Interviewer: The target is a Gp49 family protein from Endozoicomonadaceae.

Target sequence: MGEQIDFDHEHIKKLIKSEKYIFHGMTTICILTLGFGHRLVGQGHCLSQHRYDKQIGKDAARADAMSQLYAKESYRLQYRPPVV

Starting minibinder sequence: MKIKELKKLSDKELAKYLLKYGDKLTEKEFLEIVKNVRNPYNAVRAYLYKNKKFSPKKMKKIIKSVMKGWFSDEWIDNWVKKVKKGPGKLHIPN

The predicted pose of the binder on its target:
Amino acid sequence: MGEQIDFDHEHIKKLIKSEKYIFHGMTTICILTLGFGHRLVGQGHCLSQHRYDKQIGKDAARADAMSQLYAKESYRLQYRPPVV
Amino acid sequence: MKIKELKKLSDKELAKYLLKYGDKLTEKEFLEIVKNVRNPYNAVRAYLYKNKKFSPKKMKKIIKSVMKGWFSDEWIDNWVKKVKKGPGKLHIPN
């Protein structure tokens, strides 16, 4: 019977070796490269050119990639997954 | 803090305030605060995190109102599921 353990953000940050962003129109792609060369890809799609903001796109795409990383790592370590 | 003062916070300062006190603001107050914020994404994330008891429909309405034109319905539905599902702490990137 393990207790739920809060997420270790410092551990997760160490797994990320690099972040790369690709911008195409109103779509942003975030590629997180992990310590063993595995890559996670997040995306942010703005539907309205008038509302588009580059930083919002980066933040959304990164959050999408990070949610995948947190889910994988939380499963592996049986952490309680964080809200991203 | 008063709403007038909250409107003067940077995007990052506002998100951090909402991580601490977001459950003390009504939806109407929150919407007023973020009405003219340039990048309200992290504020919305923090506010929903502090109000996990909101129904999925209410969360979706808030996201669509604040982030109008940004996200598909599918994206928003997935976002709401992640908020409701994740009991851990929210992380706002530096």

Designer: All structures and binding effects here are computed predictions, not measurements.

Interviewer: The first trial makes Gly69→Arg and Trp70→Pro in a binder loop. Gly69 forms backbone hydrogen bonds with target Leu47 and Ser48. Trp70 nestles among target His45, Cys46, Tyr52, Asp53, Ile56 and Gly57, and hydrogen-bonds to the Leu47 and Arg51 backbones. Does binding survive intact?

Designer: No, it is predicted to weaken greatly, with no reliable bound arrangement. Proline removes both the large indole ring and the backbone NH, while arginine may restrict a turn that glycine allows. Either could be responsible.

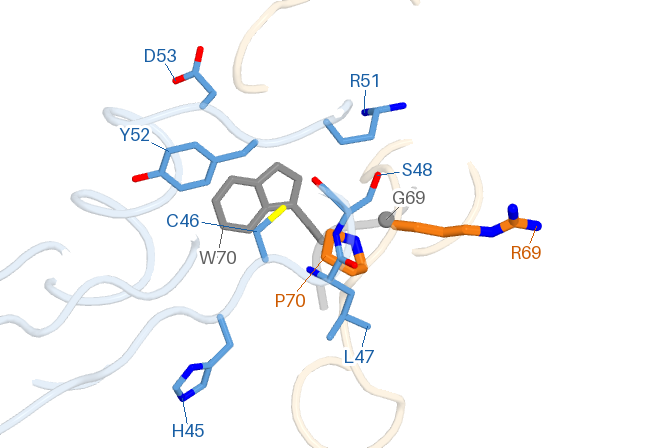
Trp70→Pro and Gly69→Arg overlaid on the earlier pose, with old side chains gray, new ones orange and target residues, including His45, Leu47 and Tyr52, blue. Throughout, dashed lines are the polar contacts of just the one model drawn; only those that persist from model to model count as bonds in the text.

Interviewer: Binder Tyr41, on a helix, lies against target Asp59, Ala60 and Ala63, and binder Phe71 meets the same Ala60 from a loop. Can I order Tyr41→Ile with Phe71→Val without risking binding?

Designer: No, predicted binding drops sharply, and the placement becomes uncertain. Small alanines probably leave room on the target helix for broad rings, which these shorter side chains cannot fill.

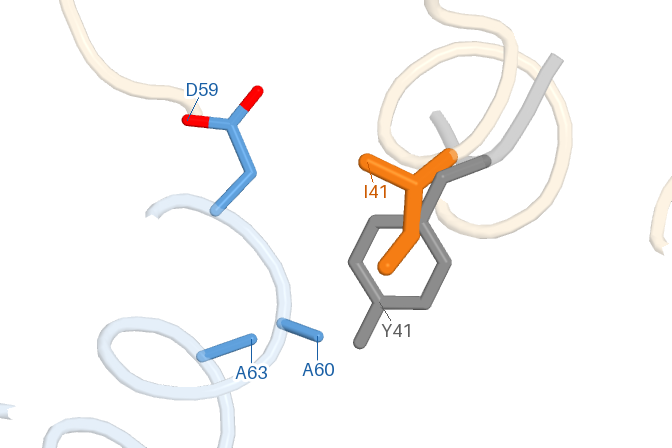
Tyr41→Ile beside target Asp59, Ala60 and Ala63.

Interviewer: Gly69→Asn alone changes the binder residue that bonds to the backbone of target Leu47 and Ser48. Does this variant hold on more tightly?

Designer: Seemingly not; its predicted grip loosens, and no dependable pose emerges. Asparagine can often mimic glycine's backbone angles, so this turn may need glycine's small size too.

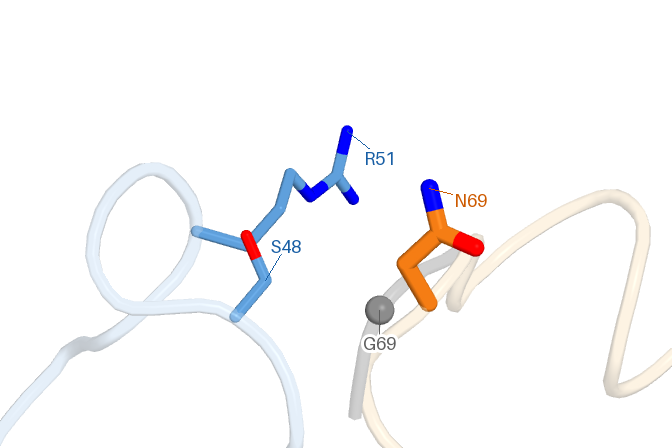
Gly69→Asn near target Ser48 and Arg51.

Interviewer: Binder loop residue Asn39 rests on target Ile56 and hydrogen-bonds to Asp59. Is the Asn39→Phe version a better binder than the baseline?

Designer: No, it is predicted to be poorer, and its contacts are unresolved. A phenyl ring cannot donate that hydrogen bond and may be too bulky here.

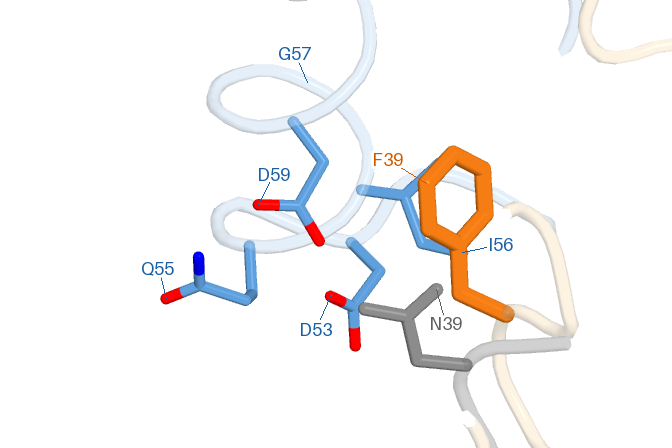
Asn39→Phe overlaid on the earlier pose, near target Gln55, Ile56 and Asp59.

Interviewer: Next door, binder Pro40 only grazes target Ile56. Does Pro40→Val reduce binding?

Designer: Yes, predicted binding falls, with no clear docking position. Proline's ring may matter more for shaping the loop between binder Asn39 and Tyr41 than for direct contact.

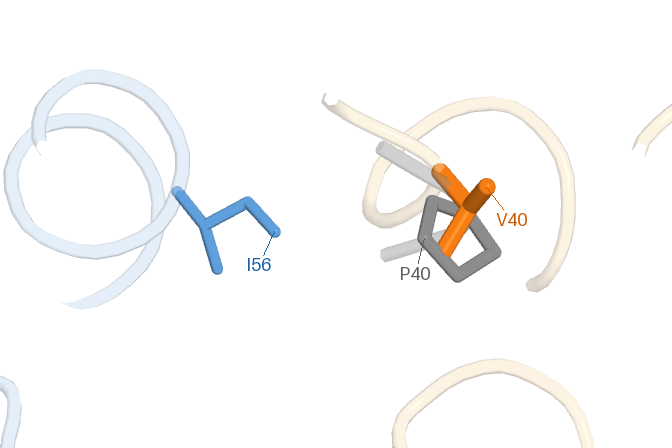
Pro40→Val beside target Ile56.

Interviewer: Binder Phe71 sits against target Ala60, and binder Lys89, in another loop, brushes target Asp6. Does binding survive Phe71→Leu with Lys89→Met?

Designer: No, it weakens in the prediction, and the complex is poorly defined. Leucine may be an inadequate substitute for the flat ring, but the two effects cannot be separated.

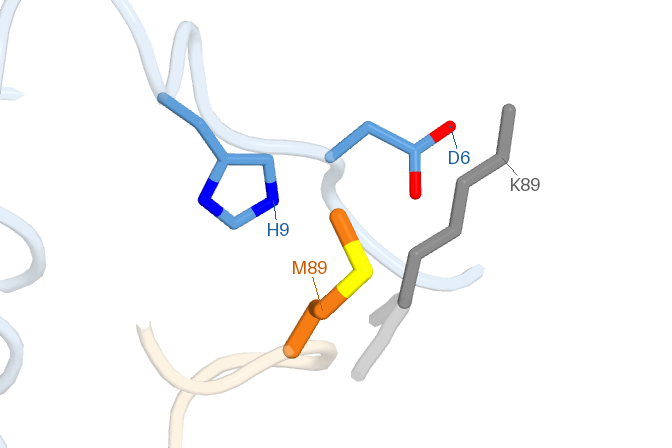
Lys89→Met near target Asp6 and His9.

Interviewer: Binder loop residues Pro87 and Gly88 have no lasting contact with the target. Can I order Pro87→Gly with Gly88→Ile without losing binding?

Designer: Yes, binding is expected to improve, and this becomes the baseline. The binder shifts, and Gly87 makes a backbone hydrogen bond with target Gln4, while Ile88 finds no steady partner. Target Asp64 loses its packing with binder Trp75 and its salt bridge with binder Lys82. Moving the flexible glycine may let the loop settle better, though neither mutation can take the credit alone.

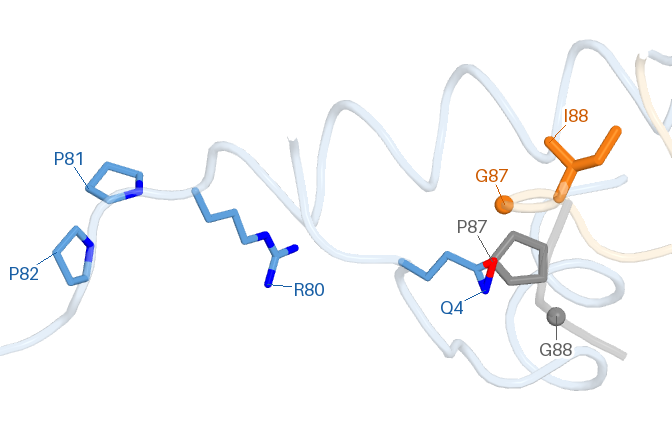
Pro87→Gly and Gly88→Ile with target Gln4, Arg80, Pro81 and Pro82.

Interviewer: On this baseline, binder Pro40 still skims target Ile56. Does the Pro40→Ile variant hold on more tightly?

Designer: Seemingly not; its modelled grip loosens greatly, leaving no trustworthy pose. As with valine, a branched hydrophobic side chain apparently cannot replace proline's backbone constraint.

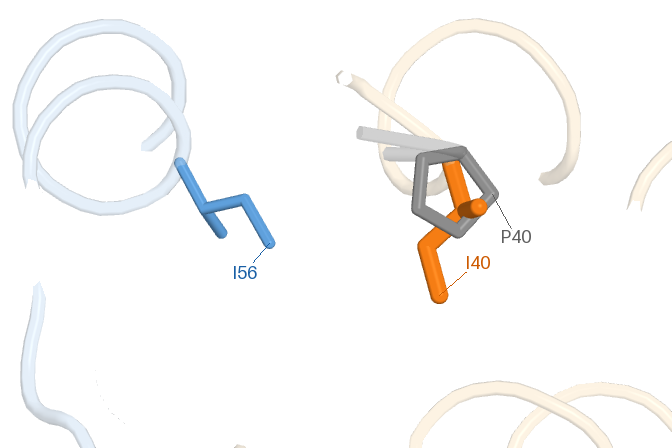
Pro40→Ile overlaid on the earlier pose, beside target Ile56.

Interviewer: Binder Tyr41 covers target Asp59, Ala60 and Ala63, while binder loop residue Met67 leans on target Ile56. Does Tyr41→Arg with Met67→Leu make a better binder?

Designer: No, a far poorer one is predicted, with uncertain placement. Arginine might seem suited to the aspartate, but probably covers the alanines less well than a ring. Leucine's branching could also contribute.

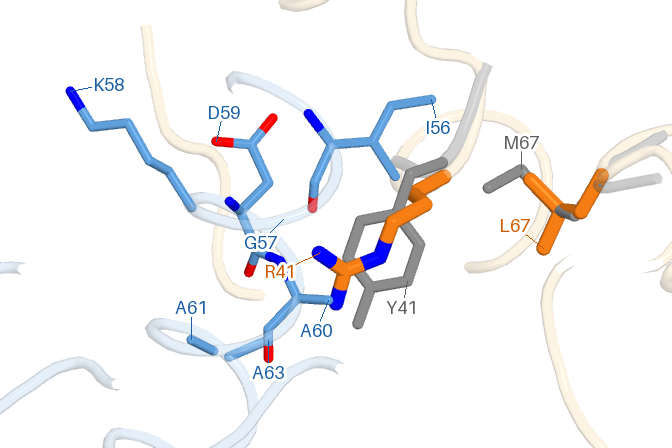
Tyr41→Arg and Met67→Leu overlaid on the earlier pose, near target Ile56, Asp59, Ala60 and Ala63.

Interviewer: Binder loop residue Lys68 lies against target Arg51, although both are positive, and binder Phe71 contacts target Ala60. Does Lys68→Glu with Phe71→Trp reduce binding?

Designer: Yes, predicted binding falls steeply, and no convincing complex appears. Removing the charge repulsion is apparently not enough: tryptophan may be too large, glutamate may disturb the loop, or both.

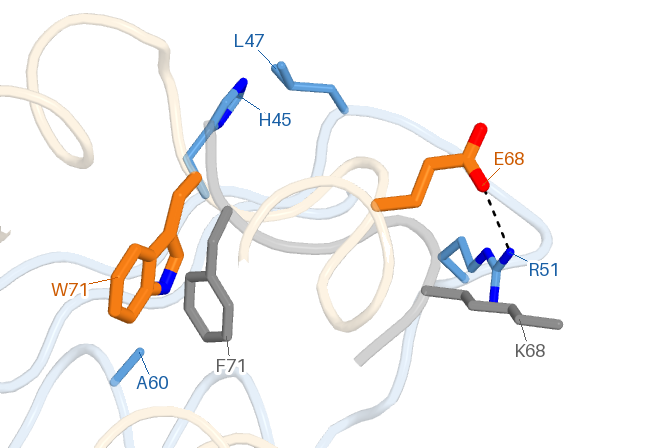
Phe71→Trp and Lys68→Glu with target His45, Leu47, Arg51 and Ala60.

Interviewer: Binder Lys89 now packs against target Asp6 and forms a salt bridge with it. Does binding survive Lys89→Pro intact?

Designer: Yes, and it is predicted to improve, so the mutation joins the baseline. Pro89 tucks against target Phe7, His9 and Tyr70. Binder Ile88 also reaches that tyrosine, and binder Trp75 gains packing with target Gln43 and Asp64. Proline probably stiffens the loop while offering a nonpolar ring to these aromatic residues, outweighing the lost salt bridge.

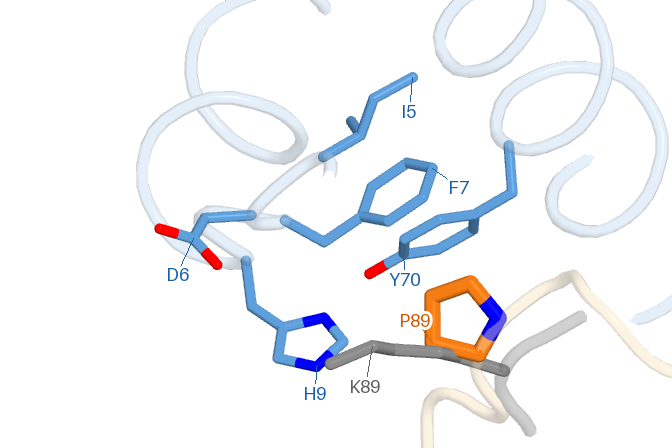
Lys89→Pro among target Asp6, Phe7, His9 and Tyr70.

Interviewer: Binder Lys68 still rests against target Arg51. Can I order Lys68→Asp without worrying about binding?

Designer: No, binding is expected to drop sharply. Asp68 makes a backbone hydrogen bond with that arginine, but no salt bridge. Binder Trp70 gains a backbone bond with target Leu47, while binder Phe71 loses the one it has with target His45 in the baseline. The loop seems to realign unfavorably, despite the apparent charge match.

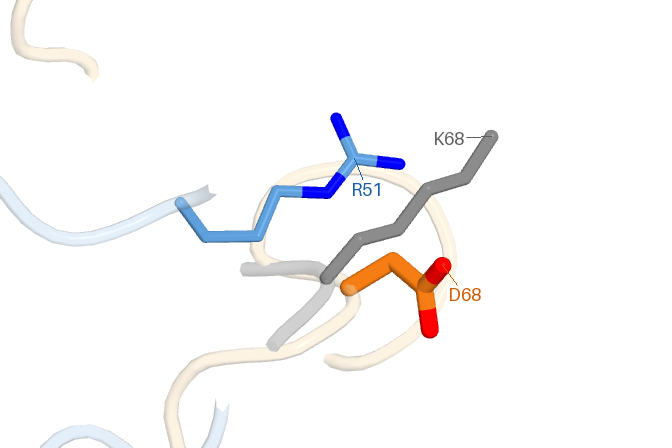
Lys68→Asp beside target Arg51.

Interviewer: Binder loop residue Arg38 forms a salt bridge with target Asp53, and binder Pro40 lightly touches target Ile56. Does Arg38→Asn with Pro40→Ala tighten the hold?

Designer: Seemingly not; the computed grip is much looser. The binder shifts, Asn38 only brushes target Asp53 and Ile56, and Ala40 has no stable contact. Binder Phe71 also loses its backbone bond with target His45. Losing the charge pair and losing loop rigidity may both matter.

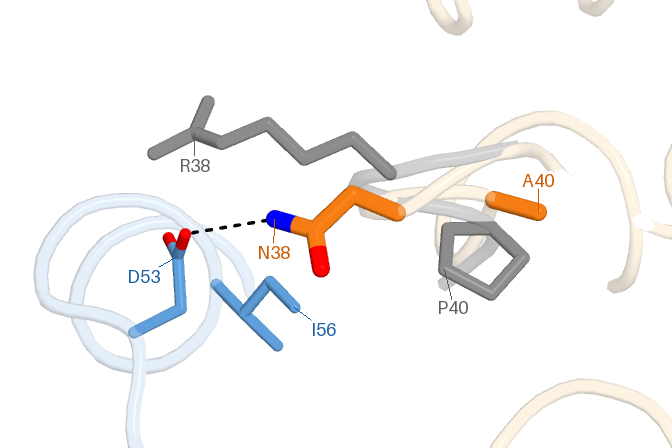
Arg38→Asn and Pro40→Ala near target Asp53 and Ile56.

Interviewer: Binder Gly69 pairs with the backbone of target Leu47 and Ser48, while Pro93, in the binder's tail, grazes target Arg62. Is the version with Gly69→Gln and Pro93→Gln better than the baseline?

Designer: No, it is predicted to bind far more poorly, with no settled pose. That fits a need for glycine at position 69, although the tail mutation may add to the loss.

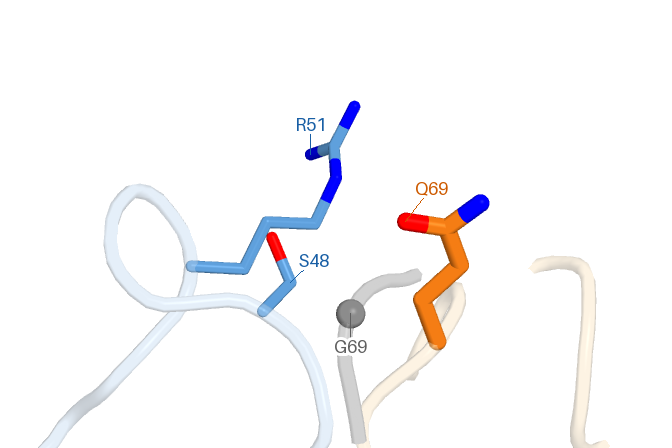
Gly69→Gln near target Ser48 and Arg51.

Interviewer: Binder Trp70 fills the site around target His45, Tyr52 and Ile56 and bonds to the Arg51 backbone. Binder Phe71 meets target His45 and Ala60. Does Trp70→Tyr with Phe71→Tyr reduce binding?

Designer: Yes, greatly in the prediction, and the new contacts cannot be trusted. Being aromatic seems insufficient. Tyrosine may underfill the tryptophan's site, or add an unwelcome hydroxyl at position 71.

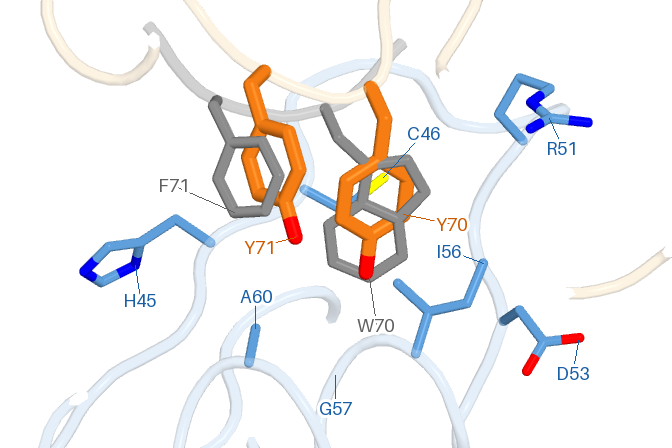
Trp70→Tyr and Phe71→Tyr with target His45, Arg51, Ile56 and Ala60.

Interviewer: Binder Asn39 touches target Ile56 and hydrogen-bonds to Asp59. Does binding survive Asn39→Gln intact?

Designer: No, modelled binding weakens severely. Gln39 lies against target Gln55 and Ile56 but loses the hydrogen bond. Target Asp59 instead bonds to binder Asn42 and touches binder Pro93. Meanwhile, binder Tyr41, Phe71 and Trp75 lose contacts with target Ala63, His45 and Gln43, respectively. One extra methylene seems enough to misalign the wider interface.

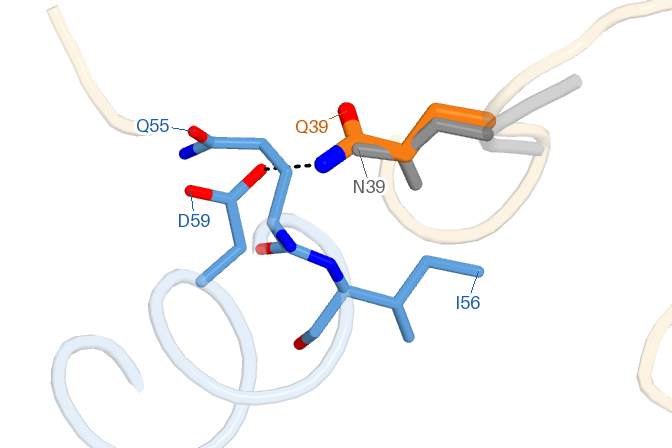
Asn39→Gln beside target Gln55, Ile56 and Asp59.

Interviewer: Binder loop residue Ser72 scarcely reaches target Leu47. Can I order Ser72→Val without losing binding?

Designer: No, predicted binding drops, even though valine now packs against that leucine. The contacts do not explain this loss.

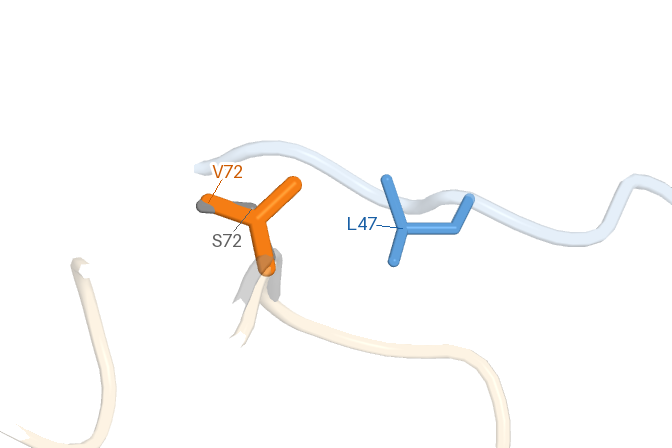
Ser72→Val beside target Leu47.

Interviewer: Binder loop residues Pro40 and Leu90 make glancing contact with target Ile56 and His9, respectively. Does Pro40→Ile with Leu90→Phe hold on more tightly?

Designer: Seemingly not; the predicted grip is far weaker and the placement unclear. Pro40→Ile does similar harm alone on the previous baseline, so this says little about Leu90→Phe.

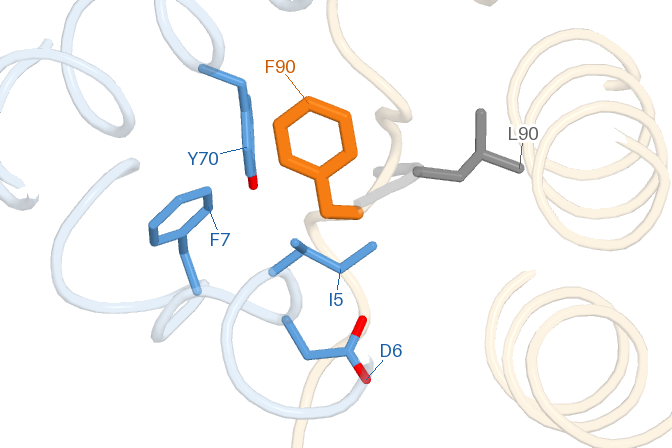
Leu90→Phe near target Ile5, Asp6, Phe7 and Tyr70.

Interviewer: Binder Phe71 bonds to the backbone of target His45 and rests on Ala60. Does Phe71→Val alone give a better binder?

Designer: No, it is computed to be far poorer, without a reliable pose. Valine can make backbone bonds too, so the ring probably supplies packing that positions the loop.

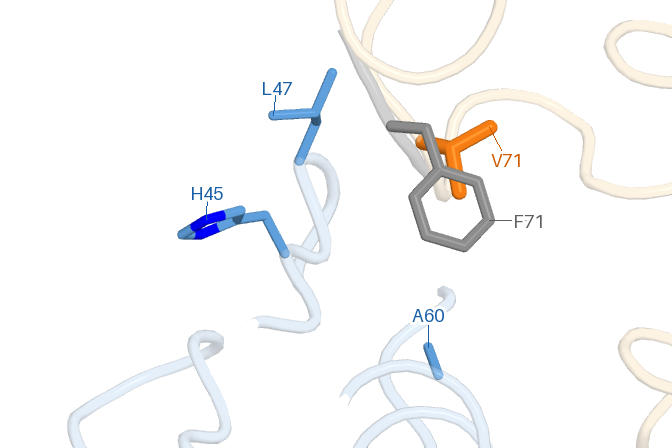
Phe71→Val overlaid on the earlier pose, near target His45, Leu47 and Ala60.

Interviewer: Which design is best overall?

Designer: The one carrying Pro87→Gly, Gly88→Ile and Lys89→Pro. It is predicted to bind far better than the start, with a confidently modelled interface.

Final sequence: MKIKELKKLSDKELAKYLLKYGDKLTEKEFLEIVKNVRNPYNAVRAYLYKNKKFSPKKMKKIIKSVMKGWFSDEWIDNWVKKVKKGGIPLHIPN

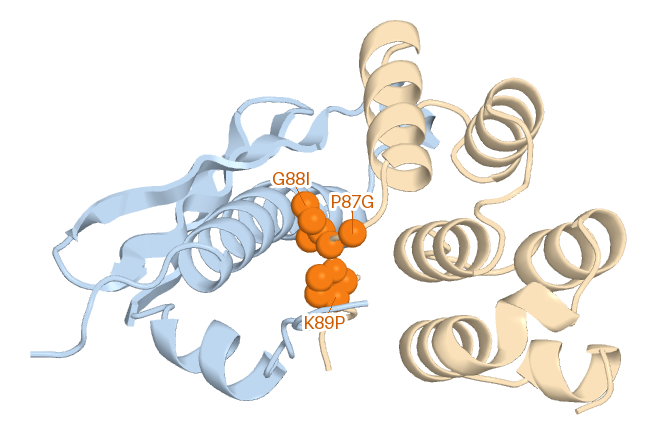
The final complex, with the target pale blue, the binder pale orange and the side chains that differ from the start as orange spheres.

Interviewer: What does this target want from a binder?

Designer: The predictions favor a closely fitted loop. Binder Gly69 pairs with the backbone of target Leu47 and Ser48, binder Trp70 fills the site between target His45 and Ile56, and binder Phe71 lays its ring on target Ala60. Alongside, they favor a positive Arg38 for target Asp53, the short amide of Asn39 for target Asp59, a rigid Pro40, and a broad Tyr41 over the target's alanines. The evidence for binder Arg38, Tyr41 and Trp70 rests on contacts and paired mutations only.

The predicted gains come from the binder loop at positions 87 to 89, where glycine precedes nonpolar isoleucine and proline that together cover target Phe7, His9, Tyr70 and Ala71.

In the binder, the predictions argue against replacing Gly69, Pro40 or Phe71, enlarging Asn39, making Lys68 acidic or putting valine at position 72. A similar side chain, an opposite charge or an added contact does not ensure better predicted binding; preserving the shape of these loops appears to matter more.